The target is a toxin-binding domain-containing protein of the Xre/MbcA/ParS-like antitoxin family from Pseudoalteromonas, possibly one domain of a longer chain. Antitoxins of this kind hold a partner toxin in check.

Target sequence: MSNSTFQLDFLYIVTNGKLSKYSSPLEEINYVEKGVNTEVLEAISKLLKWELGLVANIIGVKKSSLLRKSTKLLNKKVSENAIEITKLSEFGLNYFGNIDNWNHWLNTPNLNFEGQPPLRVIDKIRGRELIRGVIHRLKYGYTA

The site followed here combines helical residues (F10, Y12, I13, A43, K46, L47, L93, N94, I99, D100) with loop residues (F6, Q7, L8, D9, N16, K18, K49, G97, N98). It is a greasy surface edged with lysines, plus an acid at D100. The binder is a nanobody, a single antibody domain that reaches its target mainly through three loops, CDR1, CDR2 and CDR3. Both chains are numbered straight through from their first residue.

Starting binder: EVQLVESGGGLVQAGGSLRLSCVASGIISENNLMAWYRQPPGNERDWVATIVGEVEFYADSVKGRFTVSRDNAKNTLYLQMNSLEPEDTATYYCWDQDNKIWGQGTLVTVSS

Co-folded model of the target and the binder:
């Protein structure tokens, strides 16, 4: 039984099976075009142990939109952000081991982020690219 | 260091119930991401359920029939399986995401 290569599929979990790590880019695009429902954001909040307000801020929606307890479909930009935050968090969790370590790293000032916590930039495409790059360097051999 | 051992599998008639257990030999934090997967004969492992803290997630195919739970005092993860169908026949594995380990599996056979 192979243990070292298995990775829990966060995307599959939070989308209730609508997407997975095996989904093609076009399948993701089609899902995003239809819109992510607010239940996915609640699932992200619970799975990552992030306050719903933090999720809302990072993904770019007003918290009040999430408090209505409706299955509202979100616009394309917000939907893409939800998918990308889920994928990034799965990536980070795989390296840091558990959600508490991932969250701790995100909130800790870091020289690779000019002394800011990585969380400060996670809402931006370029910030997420930087986060992935730093984690890759940590994983594959050079000190970050 | 941490090992997971599943038990509770067996042969059951369609419509029946089974309760699977997954006992850990090491520390399981209540914040560990724990999951059940199943591997039908000749197929890939499929996700069944995930639990983290008090939050539960389920595959569509088992919603309303299966319940995942844990007893942190006993370092044990449970899967209560009700209204079993022949399609539920599989080897069931528990997974600890935080320690990156699988159990050895327990076979469930559901007869028609």
């Amino acid at each position: 039984m192979s243990n070292s290569t298995f990775q829990l599929d966060f995307l599959y979990i939070v989308t209730n099976g609508k997407l997975s790590k095996y989904s093609s880019p076009l399948e993701e695009i089609n899902y995003v075009e239809k819109g992510v429902n607010t239940e996915v954001l609640e699932a992200i909040s619970k799975l990552l142990k992030w306050e719903l307000g933090l999720v809302a801020n990072i993904i770019g929606v007003k918290k009040s939109s999430l408090l209505r307890k409706s299955t509202k479909l979100l616009n394309k930009k917000v939907s893409e952000n939800a998918i990308e935050i889920t994928k990034l968090s799965e990536f980070g969790l795989n390296y840091f081991g558990n959600i508490d370590n991932w969250n701790h790293w995100l909130n800790t000032p870091n020289l690779n982020f000019e002394g800011q916590p990585p969380l400060r930039v996670i809402d931006k495409i370029r910030g997420r690219e930087l986060i992935r790059g730093v984690i890759h360097r940590l994983k594959y051999g050079y000190t970050a | 260091e941490v090992q997971l051992v599943e038990s509770g599998g067996g042969l059951v008639q369609a419509g029946g119930s089974l309760r699977l257990s997954c006992v850990a030999s090491g520390i399981i934090s209540e914040n560990n991401l724990m999951a059940w997967y199943r591997q039908p004969p000749g197929n890939e492992r499929d996700w069944v359920a995930t639990i983290v803290g008090e939050v539960e997630f389920y595959a569509d195919s088992v919603k309303g029939r299966f319940t995942v739970s844990r007893d942190n005092a006993k370092n044990t993860l449970y899967l209560q399986m009700n209204s079993l169908e022949p399609e539920d026949t599989a080897t069931y594995y528990c997974w600890d995401q935080d320690n990156k380990i699988w159990g050895q599996g327990t076979l469930v056979t559901v007869s028609s």

Every structure here, and every gain, loss or tie, is a computed estimate; nothing has been measured. The starting binder has no reliably predicted placement on the target, so its contacts cannot be read. It serves as the first parent.

The first variant is F57→Y + I101→W, one substitution in CDR2 and one in CDR3. Predicted affinity decreases. F57→Y adds a polar hydroxyl to an aromatic ring, while I101→W replaces an aliphatic side chain with a much larger aromatic one. Neither parent nor variant is placed reliably, so the contacts do not explain the drop, and the two effects cannot be separated. The parent stays.

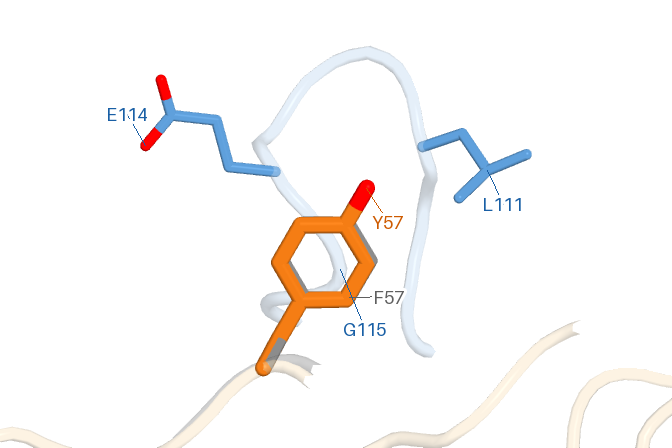
F57→Y in close-up, old side chain gray, new one orange and target residues L111, E114 and G115 blue, with the old binder laid onto the new pose. Each close-up shows one of several predicted models, with close polar atoms joined by dashes; the text follows the consensus of the predictions, so the two can differ.

Next comes N31→G + I101→D, in CDR1 and CDR3. This is a poorer predicted binder than the parent. Glycine removes the amide side chain at 31, and aspartate puts a negative charge where a hydrophobic residue was. Without a dependable pose on either side, no contact can be blamed, nor either substitution singled out. The parent is unchanged.

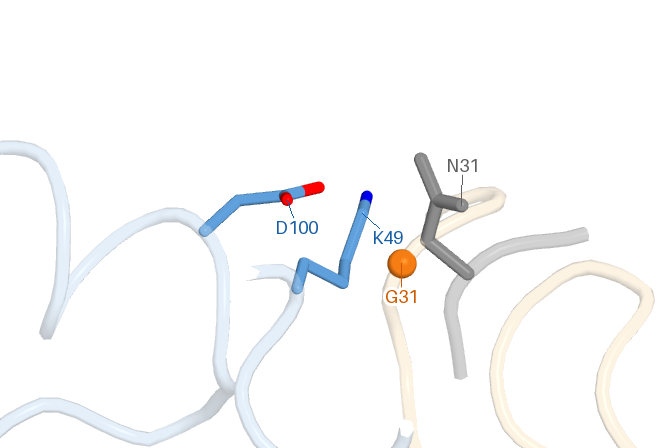
N31→G in close-up, with target residues K49 and D100.

W95→M tests the start of CDR3. Computed binding goes down. The substitution trades a broad aromatic ring for a slimmer, flexible side chain that is still hydrophobic. The placement remains uncertain before and after, so the cause stays open. The parent is kept.

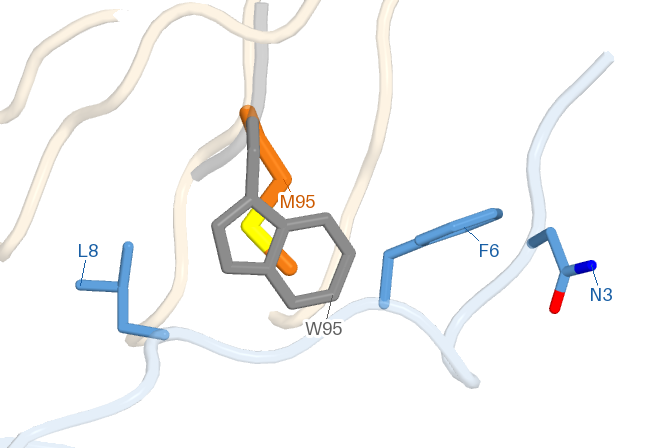
W95→M in close-up, with target residues N3, F6 and L8.

A35→Y places a large aromatic side chain at the end of CDR1, where the parent has a small methyl group. The variant is predicted to bind worse. The added bulk may be hard to accommodate, but with no trustworthy interface in either model this is only a possibility. The parent stays in place.

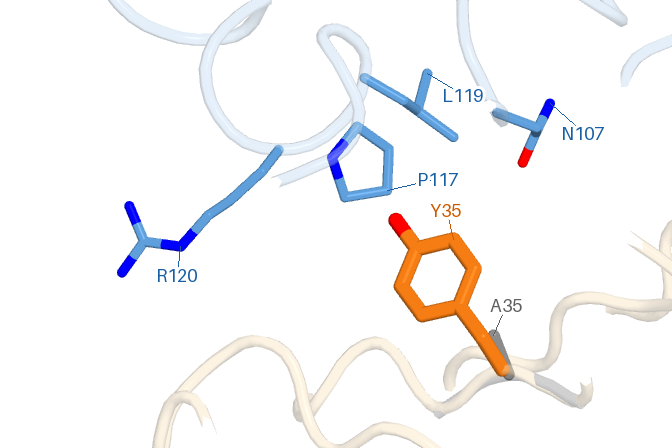
A35→Y in close-up, with target residues N107, P117, L119 and R120 and the old binder laid onto the new pose.

L33→M, also in CDR1, exchanges one hydrophobic side chain for another that is longer and unbranched. Predicted affinity rises by a large margin. The binder now has a confidently predicted placement, with M33 lying against the target's L8, F10, L47 and I99. A flexible, greasy side chain plausibly suits this hydrophobic patch, though L33 has no readable contacts for comparison. This variant becomes the parent.

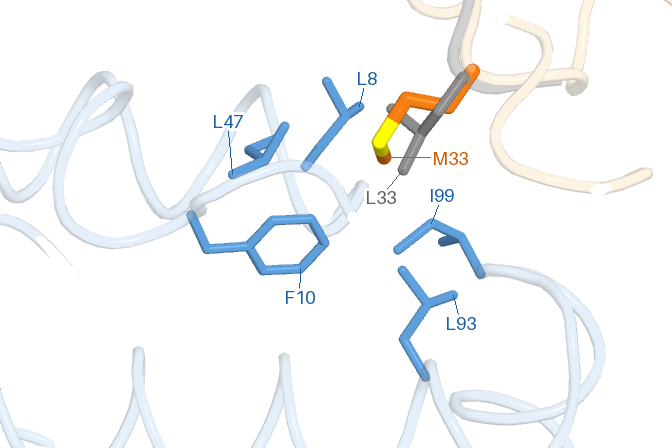
L33→M in close-up, with target residues L8, F10, L47, L93 and I99.

K100→S shortens a CDR3 side chain and removes its positive charge. Predicted affinity falls sharply. In the parent, K100 hydrogen-bonds to the backbone of the target's N94; in the variant, the reliable placement is gone. Serine can also hydrogen-bond, so its shorter reach is a likely part of the problem. The parent is retained.

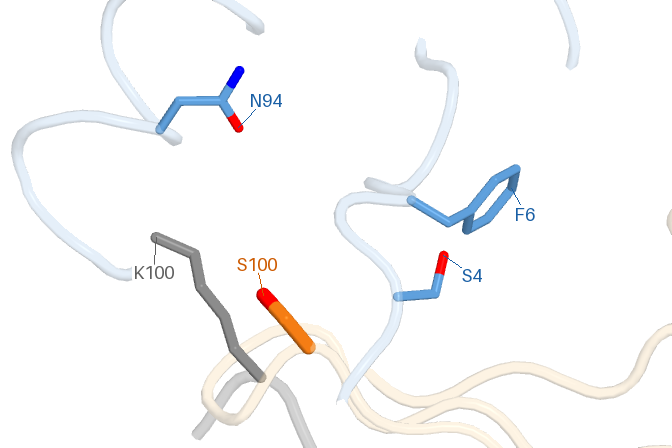
K100→S in close-up, with target residues S4, F6 and N94.

F57→V + D98→L changes CDR2 and CDR3 together. The variant is a much poorer predicted binder. F57 in the parent rests on I13, A43, K46 and L47 of the target, while D98 sits against N98. Valine offers less surface than phenylalanine, and leucine gives up aspartate's charge and polarity. Either loss could matter, but the pair does not show which one does, and the variant has no dependable pose. The parent stands.

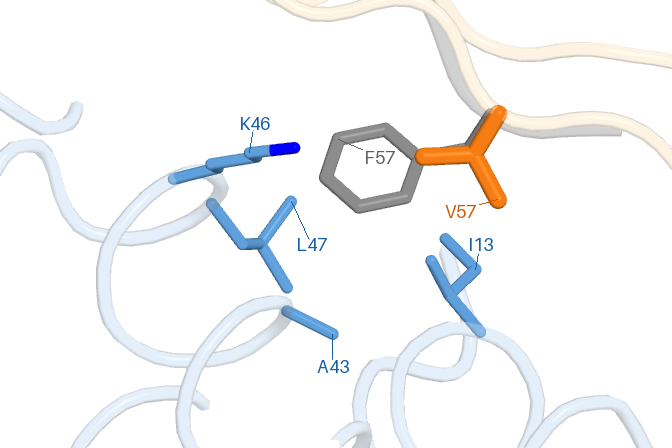
F57→V in close-up, with target residues I13, A43, K46 and L47 and the variant laid onto the earlier design's pose.

Y58→W + N99→Y enlarges one side chain in CDR2 and another in CDR3. Computed binding is essentially unchanged. Position 58 only grazes the target's N16 in both models, and position 99 has no lasting contact in either, which probably explains the small effect. Elsewhere, Q97 no longer rests on Q7, nor D98 on N98, yet the prediction hardly moves. The parent is not replaced.

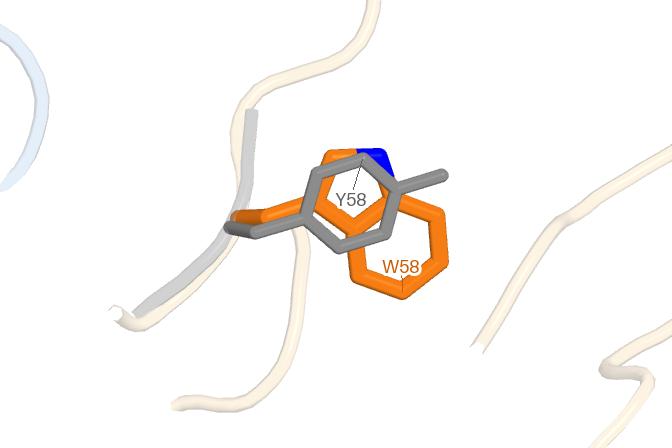
Y58→W in close-up, with no target residue close enough to be drawn.

T50→P alters CDR2 at a residue that makes only light contact with the target's L8 and I13. Predicted affinity drops steeply, and the confident placement disappears. The lost contacts are too slight to account for this alone. Proline restricts the backbone and lacks threonine's hydroxyl, so a disturbed loop is a reasonable inference. The parent remains.

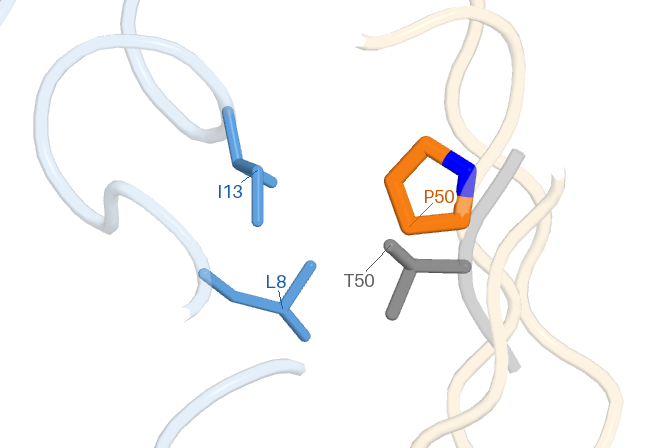
T50→P in close-up, with target residues L8 and I13.

N31→R puts a long, positively charged side chain into CDR1. The variant is predicted to bind worse. N31 in the parent hydrogen-bonds to the target's K49 and D100 and also rests on D100. R31 forms a salt bridge with D100 but brings its positive charge close to that of K49. This repulsion may outweigh the new attraction, even though the binder's D60 also gains a salt bridge to K18. The parent holds.

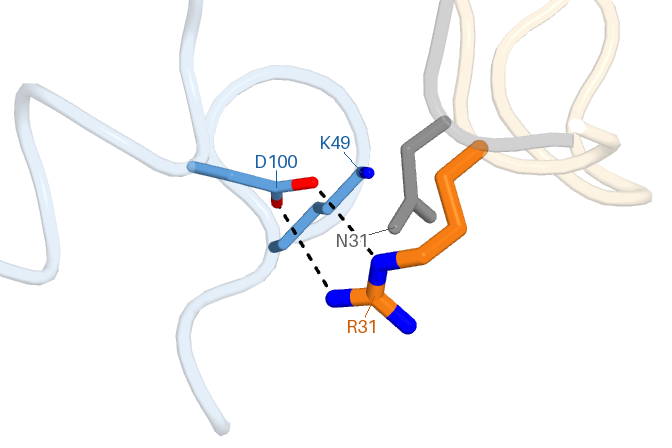
N31→R in close-up, with target residues K49 and D100.

I101→R replaces a hydrophobic CDR3 residue with a charged one. Predicted affinity stays about level. I101 lies against the target's M1, whereas R101 lightly touches S2 and N3. One modest contact near the chain's start gives way to others, which fits a neutral result. The parent does not change.

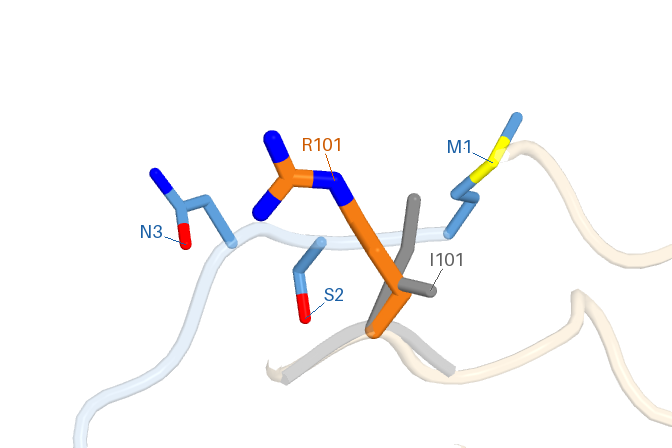
I101→R in close-up, with target residues M1, S2 and N3.

Q97→L keeps a similar size in CDR3 but removes the polar amide. Computed binding goes down a long way. Q97 in the parent rests on Q7, L8 and L93 and hydrogen-bonds to the backbone of L8. Leucine can supply greasy contact but not that hydrogen bond, whose loss is a likely cost. The variant has no reliable placement, and the parent is kept.

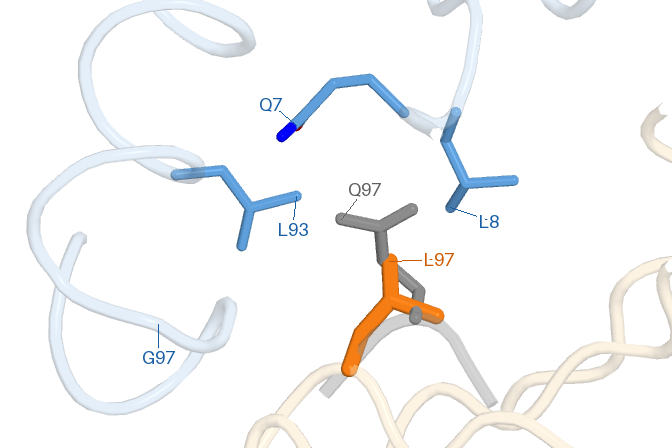
Q97→L in close-up, with target residues Q7, L8, L93 and G97.

M33→F + T50→Y introduces two aromatic rings, one in CDR1 and one in CDR2. The variant is a far poorer predicted binder. M33 in the parent covers L8, F10, L47 and I99, while T50 brushes L8 and I13. The added bulk may not fit at one or both positions, but the pair cannot say which, and the confident pose is lost. The parent continues.

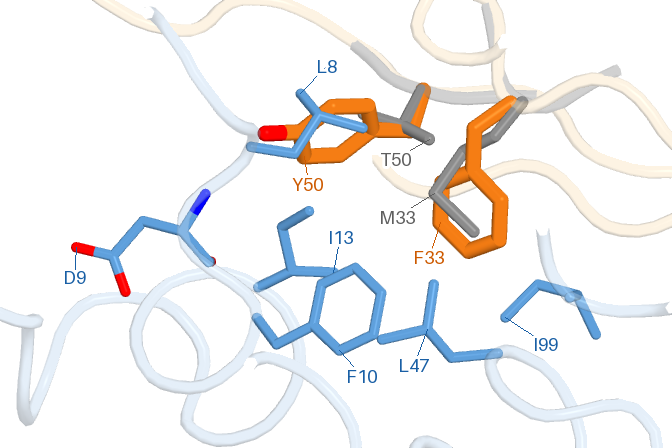
M33→F + T50→Y in close-up, with target residues L8, D9, F10, I13, L47 and I99 and the variant laid onto the earlier design's pose.

V55→E replaces a hydrophobic CDR2 side chain with a negatively charged one. Predicted affinity increases. Both V55 and E55 rest on the target's K46, but glutamate brings a charge opposite to lysine's, a plausible source of the gain. The model shows close contact there, not a defined salt bridge. The binder's V52 also comes to rest on K49. This variant is the new parent.

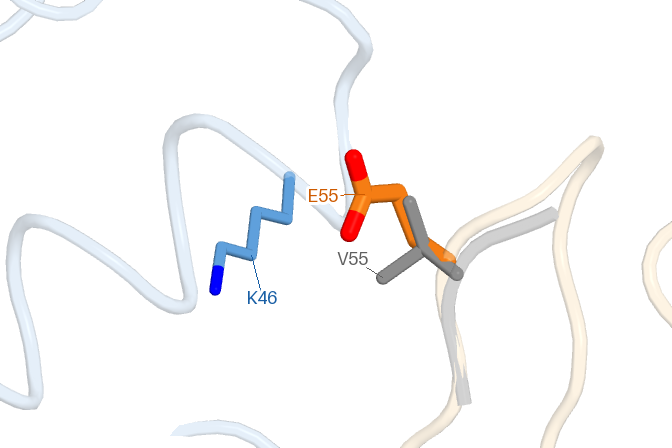
V55→E in close-up, with target residue K46.

Q97→N + N99→R makes two changes in CDR3. The variant is a better predicted binder. N97 keeps the hydrogen bond to the backbone of L8 and its contact with L8, but gives up Q7 and L93. R99 has no steady contact, and N99 only skims N3 beforehand. Elsewhere, N31 gains contact with I99 but loses its hydrogen bond to K49, and V52 leaves K49. These mixed shifts do not clearly explain the gain, nor show which substitution brings it. The pair is carried forward in the new parent.

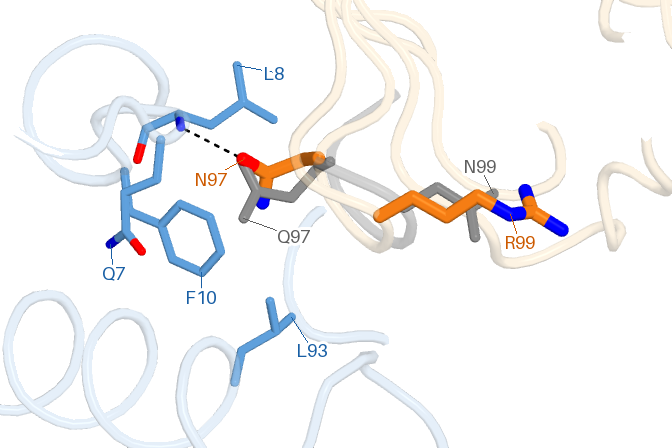
Q97→N + N99→R in close-up, with target residues Q7, L8, F10 and L93.

T50→D + Y58→V changes two CDR2 positions. Predicted affinity falls heavily. T50 in the parent rests on I13, and Y58 barely reaches N16. In the variant the binder settles in a different pose, where D50 hydrogen-bonds to H136 and Y142 and V58 has no lasting contact. A negative charge probably suits the greasy surroundings of I13 poorly, although the paired change leaves the cause unproven. The parent is unchanged.

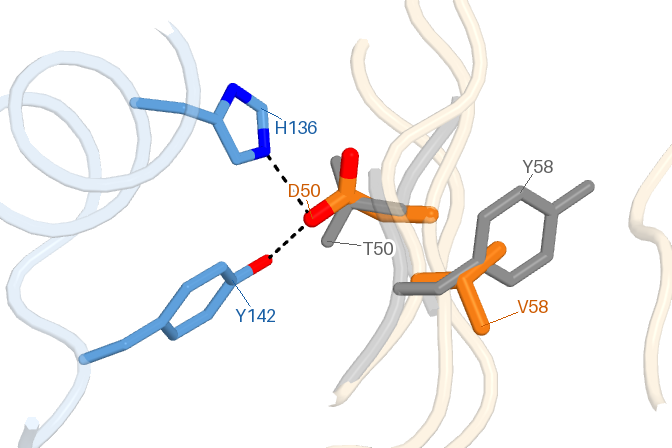
T50→D + Y58→V in close-up, with target residues H136 and Y142 and the old binder laid onto the new pose.

Y58→F removes only the hydroxyl from the CDR2 tyrosine. Predicted affinity is nearly the same. Both side chains just touch N16, so the hydroxyl seems to contribute little here. The parent stays as it is.

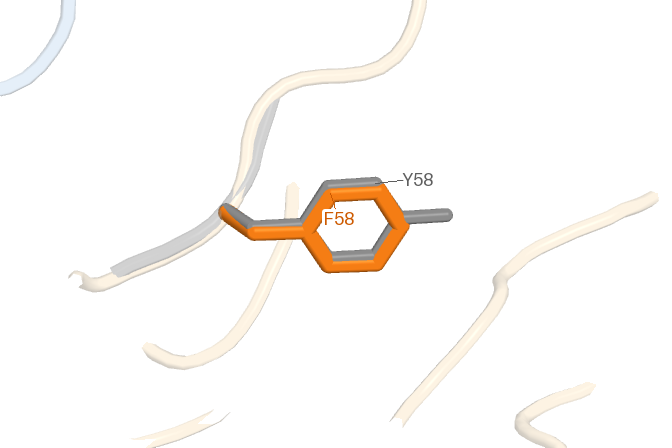
Y58→F in close-up, with no target residue close enough to be drawn.

The best design overall is therefore the parent carrying L33→M, V55→E, Q97→N and N99→R. It is a far better predicted binder than the starting sequence, and its modelled interface is confident.

Final binder: EVQLVESGGGLVQAGGSLRLSCVASGIISENNMMAWYRQPPGNERDWVATIVGEEEFYADSVKGRFTVSRDNAKNTLYLQMNSLEPEDTATYYCWDNDRKIWGQGTLVTVSS

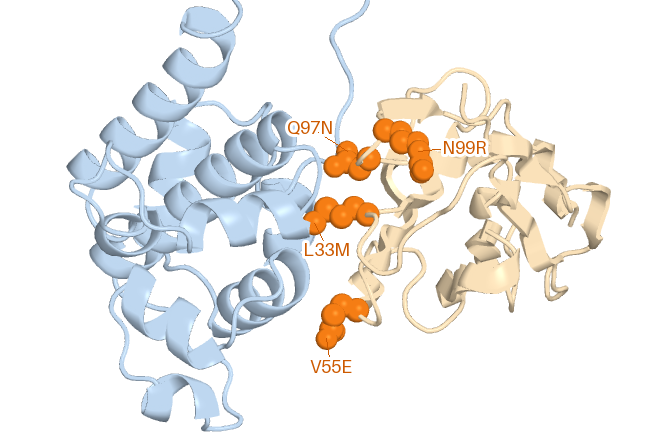
The whole final complex, target pale blue and binder pale orange, with the side chains that differ from the start as orange spheres.

What the predictions favor for this target is a hydrophobic center with well-placed polar and charged contacts around it. M33 covers L8, F10, L47, L93 and I99, while F57 covers I13, A43, K46 and L47. These positions call for greasy side chains of suitable shape: methionine is favored over leucine at 33, while the losses with phenylalanine at 33 and valine at 57 each come from paired changes. W95 adds aromatic contact with F6, Q7 and L8, and methionine there is predicted to be worse in the starting design.

Around that center, position 97 favors a polar side chain able to hydrogen-bond to the backbone of L8; leucine fails in the predictions, while asparagine works alongside R99. K100 needs its reach to N94, and serine is a poor substitute. At 31, asparagine suits the space between K49 and D100 better than arginine. At 55, glutamate is favored beside K46.

T50 is best left alone: proline is strongly unfavorable, and tyrosine and aspartate both appear in paired variants that fare badly. Position 58 has more freedom, since phenylalanine is neutral and tryptophan is tolerated together with Y99. Position 101 accepts arginine, though aspartate and tryptophan occur in weaker predicted pairs. The main things to avoid are losing the polar contacts at 97 and 100, adding positive charge near K49, and disturbing CDR2 at 50.